Designing a minibinder for a DUF4402 protein

The starting design is an 84-residue minibinder that lays its strands alongside those of its target, a DUF4402 domain-containing protein from Cyclobacteriaceae. Every structure and every change in binding described here is a computational prediction, unconfirmed by measurement.

Target sequence: MSKKIFLILLFGFFALQTHAQSSSFSIKATAVVMENLQMITIRDLDLVSPAIVENTITVSPITSTYAGLFKILGSPNARVQINYTPRETLVEQNEGVGLVQAVYSLSAAPEDNQSASFLLTQGNADVTIGPMGEVFIWLGAELDVSQATQGNYVSEFVIEFEYM

Starting design: SDYKVKVKWKFDKDKGTVTVNIVVEFAGQTFEFEVEIRPKTKNPVDVDVKVTPKKKGDKIEADIDFLVKPKPQTVTIKPDLIIN

The predicted pose of the binder on its target:
Amino acid sequence: MSKKIFLILLFGFFALQTHAQSSSFSIKATAVVMENLQMITIRDLDLVSPAIVENTITVSPITSTYAGLFKILGSPNARVQINYTPRETLVEQNEGVGLVQAVYSLSAAPEDNQSASFLLTQGNADVTIGPMGEVFIWLGAELDVSQATQGNYVSEFVIEFEYM
Amino acid sequence: SDYKVKVKWKFDKDKGTVTVNIVVEFAGQTFEFEVEIRPKTKNPVDVDVKVTPKKKGDKIEADIDFLVKPKPQTVTIKPDLIIN
């Protein structure tokens, strides 16, 4: 037996029942609507300016001024899951044979204070949006250029993020 | 423990609304609810629904909590590297 109940609140609350075995059913419904989730670029990751030391370019997300900086906007105090593939092989864009091995890293803080940021778990991590509806993400990388040839290499770094 | 709950929802991008249908089966009876939520977005959403049933004597209550959130977002970043 199916009963359809339309939630029309207010007025008329007296059901007189002549059968002792009757049951009543009521619901309370609440909805939380999360803010739109978006990422804003504040500063691009700079892979050109850092020095090459022992065939390696190193950009720390916590200490390097060359780190990328992004801001996630969303619901205050909400948890956000971040997913990315941390390793990438870059190839030279103009048919060169060189290869560059890249390992990306992220750090996060509720405010724009890079030195107070914390490294995120590689590949999959949780962050909490601060009370102002923002959280800051720094992007670093370590590049092995030992097999690189002259030319241009372009990374394609994809970040997925969603509420949890 | 005697409850069975089925949830189905649909996002109407033209109206910017989410319609949630909930079917609760209890004691040989079926109760169907329809709830409309207006998230004030035309972007696609996911809906999480939690039903907490309660029984107080002959009265049956259910707390139904909806969480409406955007679908996963993706950003592509393309840093350049130049080797001389």

Binder strand 5 forms backbone hydrogen bonds along the target from Ser24 to Met34, with binder strand 3 lying against the same stretch. Binder strands 6 and 7 pair with target Gly151 to Phe161 and rest their side chains on a largely hydrophobic surface. Each trial is compared with the template, the best design so far, which is initially the starting design.

Trial 1. Problem: What does Q73H do by putting an imidazole ring on binder strand 6? Solution: The mutation is computed to be neutral. His73 keeps the packing and backbone hydrogen bonding that Gln73 has with target Phe161, but loses target Leu37, a contact that seems dispensable. As after any neutral trial, the template stays unchanged.

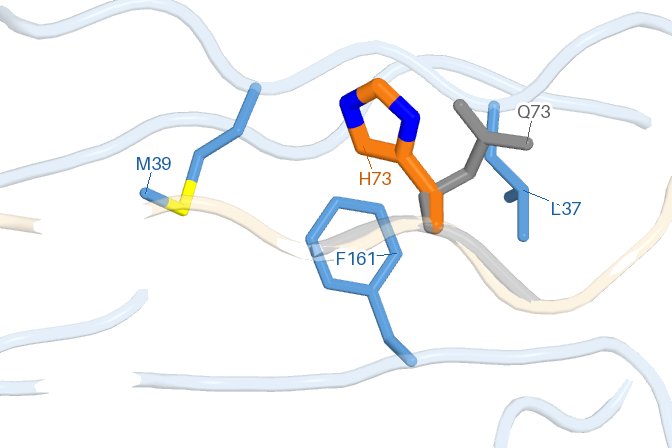
Q73H, with the old side chain in gray, the new one in orange, and target Leu37, Met39 and Phe161 in blue. Throughout, dashed lines are the polar contacts of just the one model drawn; the discussion ignores those that don't recur across predictions.

Trial 2. Problem: How do the aromatic side chains of I60F+Q73W fare on strands 5 and 6? Solution: Together they are computed to be neutral. Binder Phe60 meets target Phe25 just as isoleucine does, while Trp73 adds target Gln38 and Met39. Elsewhere, binder Lys78 gains a salt bridge to target Glu156, but binder Asp46 nears the like-charged target Glu162 and binder Thr76 leaves target Val158. Gains and losses may cancel.

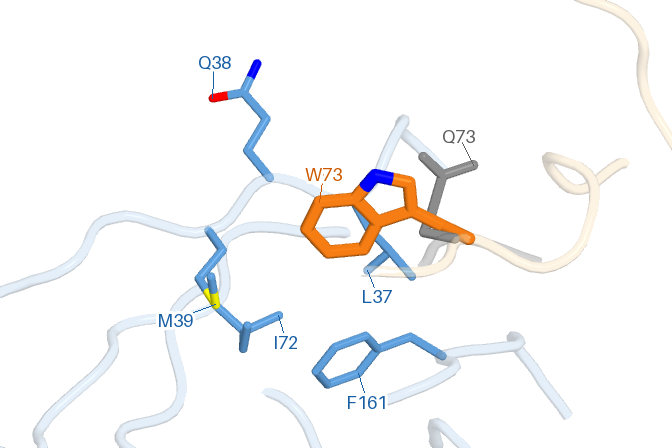
Q73W with target Leu37, Gln38, Met39 and Phe161.

Trial 3. Problem: Does moving a side-chain branch with I82L matter on strand 7? Solution: The computed effect is neutral. Ile82 rests against target Val48, whereas Leu82 only grazes target Val48, Gly151 and Asn152. Nearby contacts shift both ways: binder Leu81 gains target Ile57, for example, and binder Ile83 loses target Thr149.

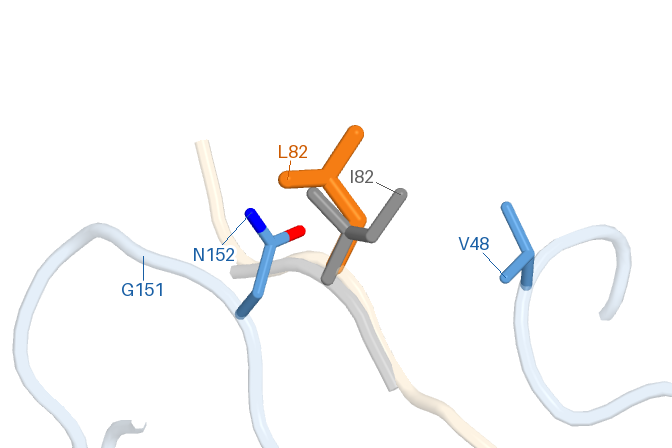
I82L beside target Val48, Gly151 and Asn152.

Trial 4. Problem: What happens when D58N removes a negative charge from a binder loop? Solution: This is computed to be neutral. Asp58 only skims target Ser24, and Asn58 is similarly loose against target Ser23 and Ser24. The position is probably too peripheral for its charge to count.

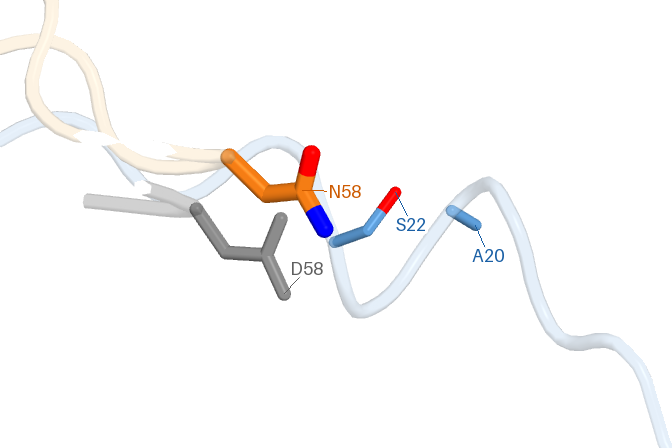
D58N with target Ala20 and Ser22.

Trial 5. Problem: What about reversing a charge on strand 7 with D80K? Solution: The reversal is computed to make no real difference. Either residue makes only glancing contact with target Leu47, Val48, Tyr153 and Val154, none of which offers a charged partner. Binder Pro79 picks up target Tyr104 without evident benefit.

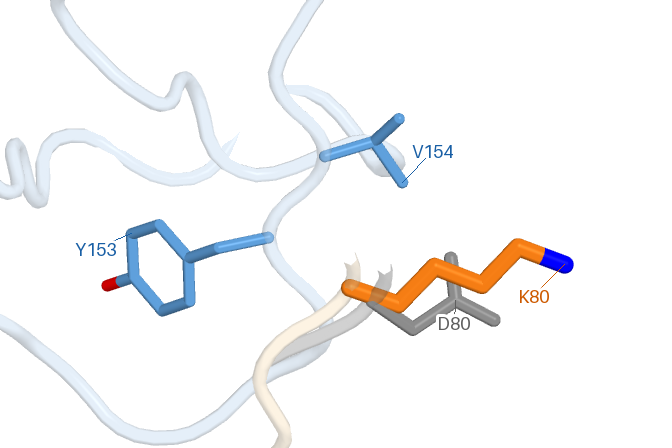
D80K near target Tyr153 and Val154.

Trial 6. Problem: How does strand 5 respond to F66I, which trades a ring for a smaller, branched side chain? Solution: The mutation is computed to be favorable and enters the template. Like Phe66, Ile66 lies against target Ala31 and bonds to the backbone of target Thr30 and Val32. The new contact is next door, where binder Ile64 reaches target Ala29. Isoleucine branches at its beta carbon, a shape that suits strands, and it may let the paired strands settle more closely.

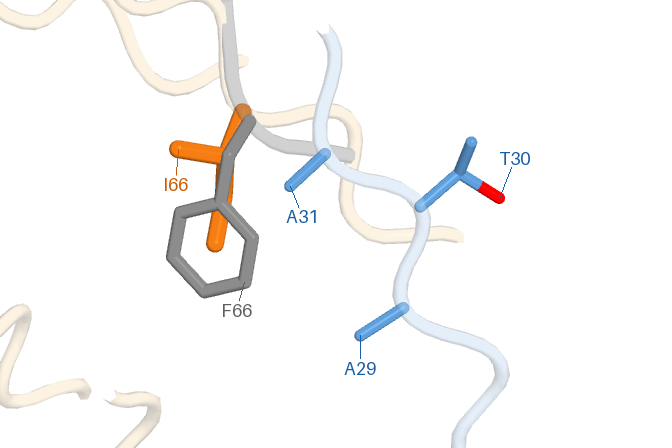
F66I alongside target Ala29, Thr30 and Ala31.

Trial 7. Problem: What does F31I+E34D do on strand 3? Solution: The pair is computed to be neutral. Binder Ile31 keeps the phenylalanine's contact with target Phe25 and adds target Ile27, while neither acid at binder position 34 steadily engages the target. This hydrophobic patch appears to accept either a ring or an aliphatic chain.

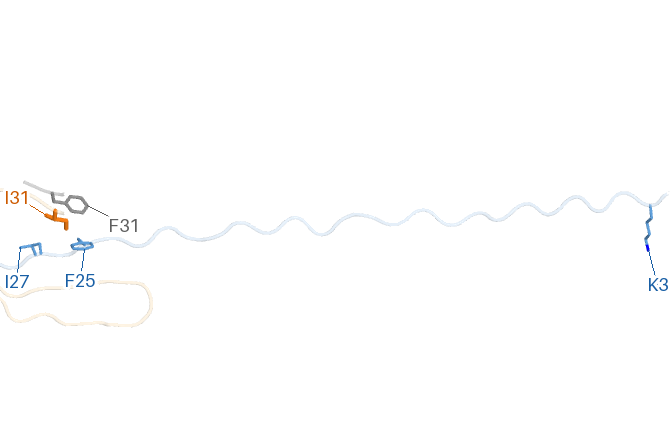
F31I with target Lys3, Phe25 and Ile27.

Trial 8. Problem: Q29I+F33G adds a hydrophobic side chain to strand 3 and removes another; what is the net effect? Solution: It is computed to be neutral. Gly33 gives up the ring's contact with target Ile27, but binder Phe31 takes that contact over. Ile29 reaches target Thr18 and Phe25, where glutamine has no lasting partner. This redistribution plausibly covers the loss.

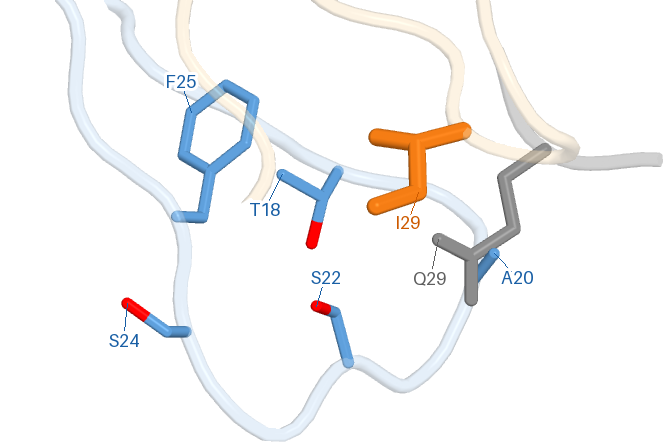
Q29I with target Thr18, Ser24 and Phe25.

Trial 9. Problem: What follows from enlarging a strand 6 side chain with V75F? Solution: The outcome is computed to be neutral. Phe75 retains target Met39 and the backbone pairing with target Ile159, but exchanges target Phe161 for target Phe70. Binder Gln73 also loses target Leu37. The ring seems to relocate the packing without improving it.

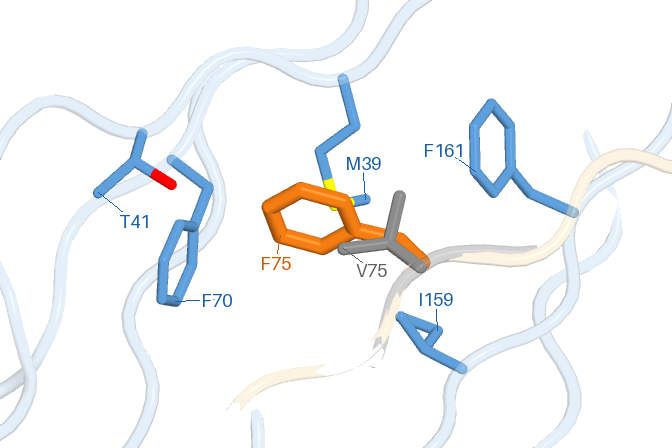
V75F among target Met39, Phe70, Ile159 and Phe161.

Trial 10. Problem: How does T30I+V75G fare, removing that same side chain while altering strand 3? Solution: The combination is computed to be neutral. Binder position 30 has no steady partner before or after. Gly75 loses target Met39 and Phe161 but still bonds to the backbone of target Ile159. Binder Ile77 now meets target Met39, which may compensate.

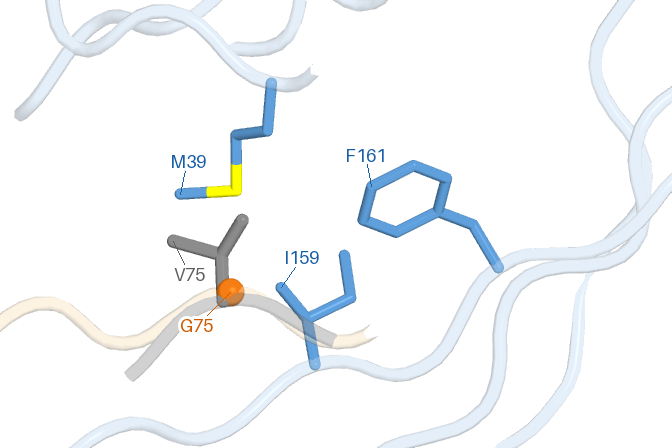
V75G with target Met39, Ile159 and Phe161.

Trial 11. Problem: Does replacing an acid with a hydrophobic residue, E61L, matter on strand 5? Solution: It is computed to be neutral. Leu61 rests on target Ser26, which Glu61 only brushes. A small polar serine probably offers leucine little hydrophobic surface to bury.

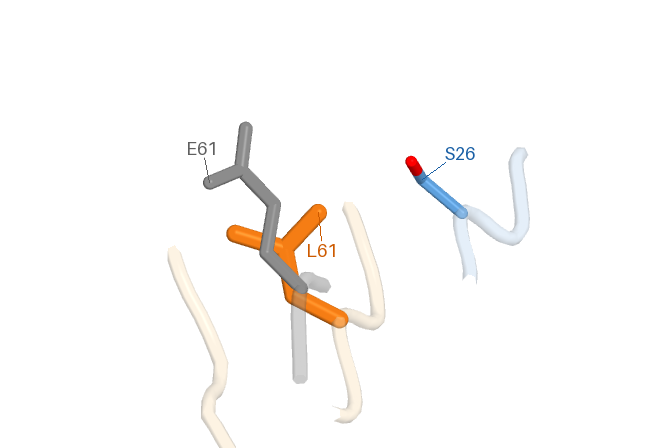
E61L next to target Ser26.

Trial 12. Problem: What does K78T do in the loop between strands 6 and 7? Solution: Predicted binding is about the same. Thr78 still touches target Glu156 but cannot form the salt bridge that lysine makes in this template, and binder Ile82 gains target Val48. Surface ion pairs compete with water, which may explain why this one is expendable.

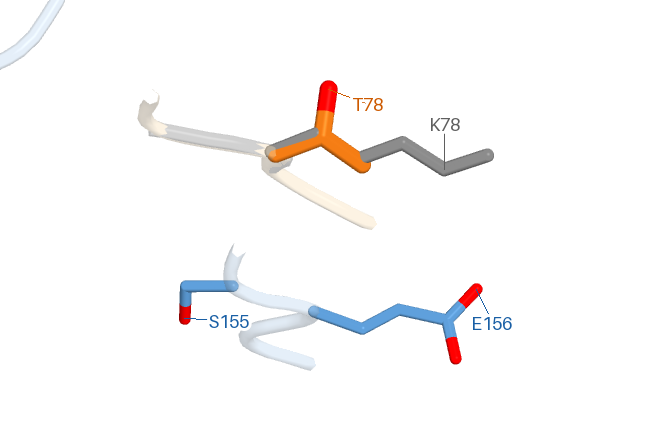
K78T beside target Ser155 and Glu156.

Trial 13. Problem: What is the effect of A62I, which adds bulk to strand 5? Solution: It is computed to be favorable, and the template now carries A62I+F66I. In the preceding template, Ala62 contributes only backbone hydrogen bonds, to target Ser26 and Lys28. Ile62 keeps these and leans against the ring of target Phe25. Hydrophobic burial and isoleucine's preference for strands are both likely reasons.

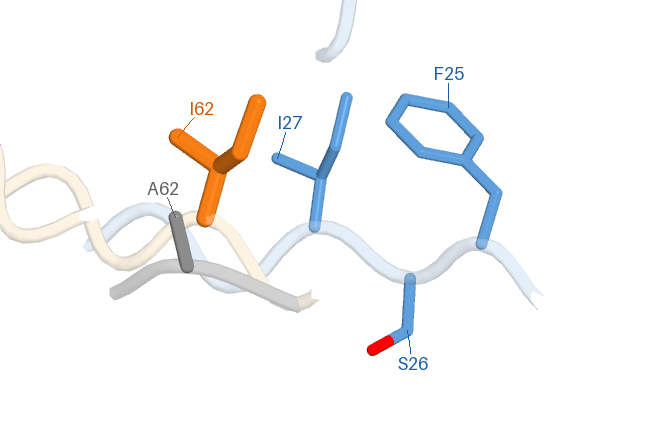
A62I alongside target Phe25, Ser26 and Ile27.

Trial 14. Problem: How does K59R, exchanging one positive side chain for another, affect strand 5? Solution: The exchange is computed to be neutral. Lys59 skims target Ser24, and Arg59 skims both that residue and target Ser26. Such light contact apparently gives no reason to prefer either.

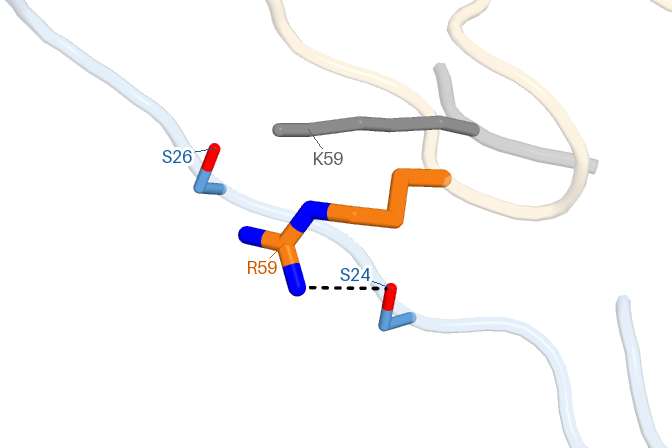
K59R near target Ser24 and Ser26.

Trial 15. Problem: What comes of V35F+P39A, a larger residue on strand 3 and a more flexible one in the following loop? Solution: The pair is computed to be favorable, and both join the template. Binder Val35 only grazes target Leu9, whereas Phe35 sits against target Ala29. Binder Ala39 largely gives up the proline's contact with target Val33, but binder Lys40 now lies along target Val33, Met34 and Glu35. The ring may fill space above a small residue, and losing proline may let the loop resettle. Neither mutation is tested alone, so the credit cannot be divided.

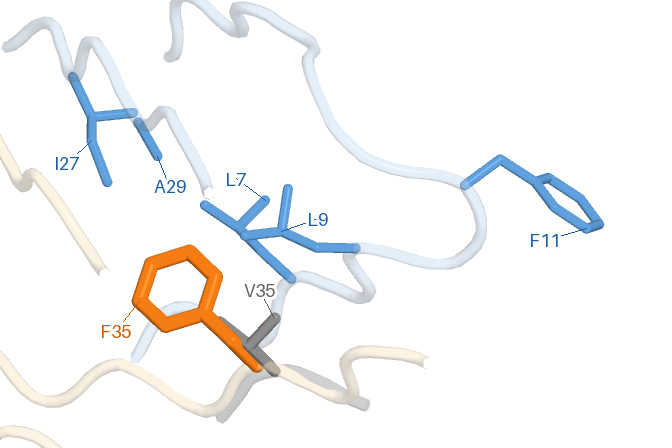
V35F among target Leu7, Leu9, Phe11, Ile27 and Ala29.

Trial 16. Problem: What does a ring at the adjacent strand 3 position, E34F, achieve? Solution: This one is computed to be neutral. Neither glutamate nor phenylalanine holds a contact with the target. Side chains alternate between the faces of a strand, so binder position 34 probably points away from the patch that binder Phe33 and Phe35 cover.

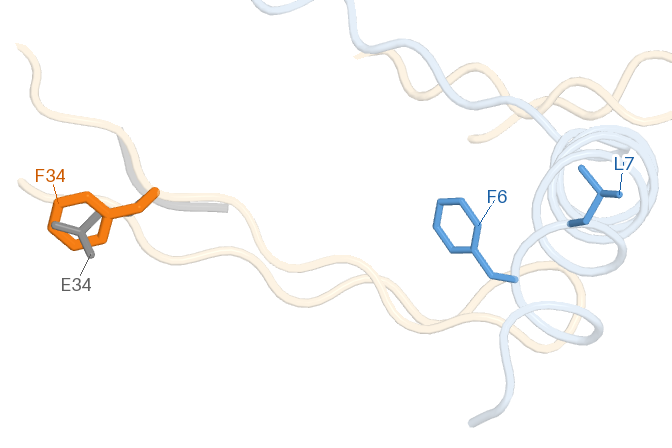
E34F with target Phe6 and Leu7.

Trial 17. Problem: How does strand 6 take Q73P+V75F? Solution: The pair is computed to be unfavorable, and the template is kept. Pro73 loses the glutamine's packing with target Leu37 and Phe161, along with its backbone bonding to Phe161. Phe75 keeps the valine's contacts. Binder Pro70 and Pro72 gain contacts, but binder Lys40 comes away from target Val33, Met34 and Glu35. Proline is the likelier cause: it lacks the amide hydrogen used in strand pairing, and on earlier templates His73 and Trp73 preserve that pairing and V75F alone is neutral. Q73P is not tested alone, however.

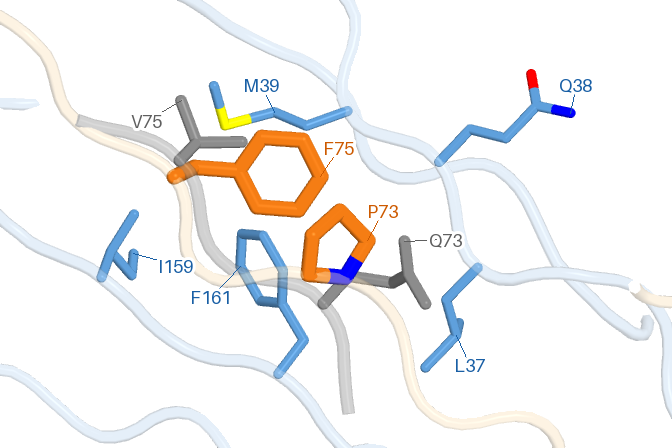
Q73P+V75F with target Leu37, Met39, Ile159 and Phe161.

Trial 18. Problem: Does a charge reversal on strand 3, E34K, alter the prediction? Solution: It is computed to be neutral. Lys34, like Glu34, finds no steady partner on the target, in keeping with the aspartate and phenylalanine variants at this position.

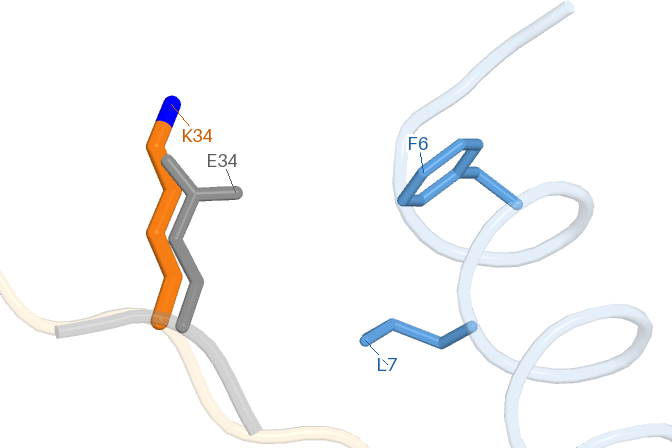
E34K with target Phe6 and Leu7.

The best design overall carries V35F+P39A+A62I+F66I and is computed to be far more favorable than the start. Its interface is confidently predicted. In the loop after strand 3, binder Lys40 forms a salt bridge with target Glu35, and binder Thr41 and Asn43 hydrogen-bond to target Asn36.

Final design: SDYKVKVKWKFDKDKGTVTVNIVVEFAGQTFEFEFEIRAKTKNPVDVDVKVTPKKKGDKIEIDIDILVKPKPQTVTIKPDLIIN

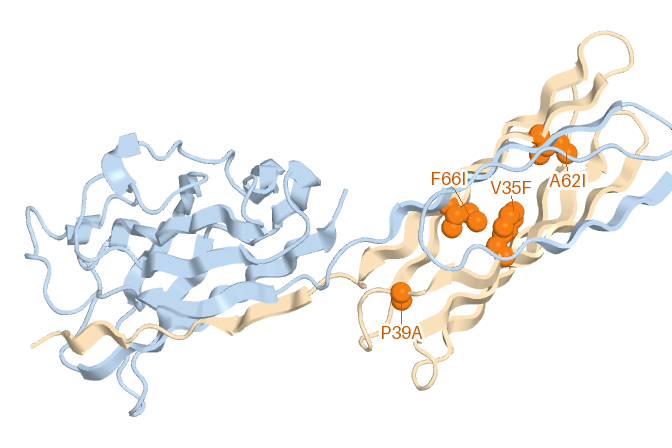
The whole final complex, with the target in pale blue, the binder in pale orange, and the side chains that differ from the start as orange spheres.

The predictions favor a binder that pairs backbone to backbone with target Ser24 to Met34 and Gly151 to Phe161. Along the first stretch, they favor beta-branched hydrophobic residues: isoleucines at binder positions 62, 64 and 66 cover target Phe25, Ile27, Ala29 and Ala31. Beside these, they favor binder Phe35 and Ala39 as a pair, with the ring on target Ala29 and the polar loop against target Val33 to Asn36.

Along the second stretch, binder Gln73, Val75, Ile77, Pro79, Leu81 and Ile83 carry the modelled pairing and the mostly hydrophobic packing. Positions 73 and 75 tolerate varied side chains while their backbone bonds survive, and the other four are not varied. The change to avoid is most likely proline at position 73, where strand pairing is lost. Altering charge or bulk at loosely engaged binder positions such as 34, 58, 59, 61 and 80 brings no predicted gain.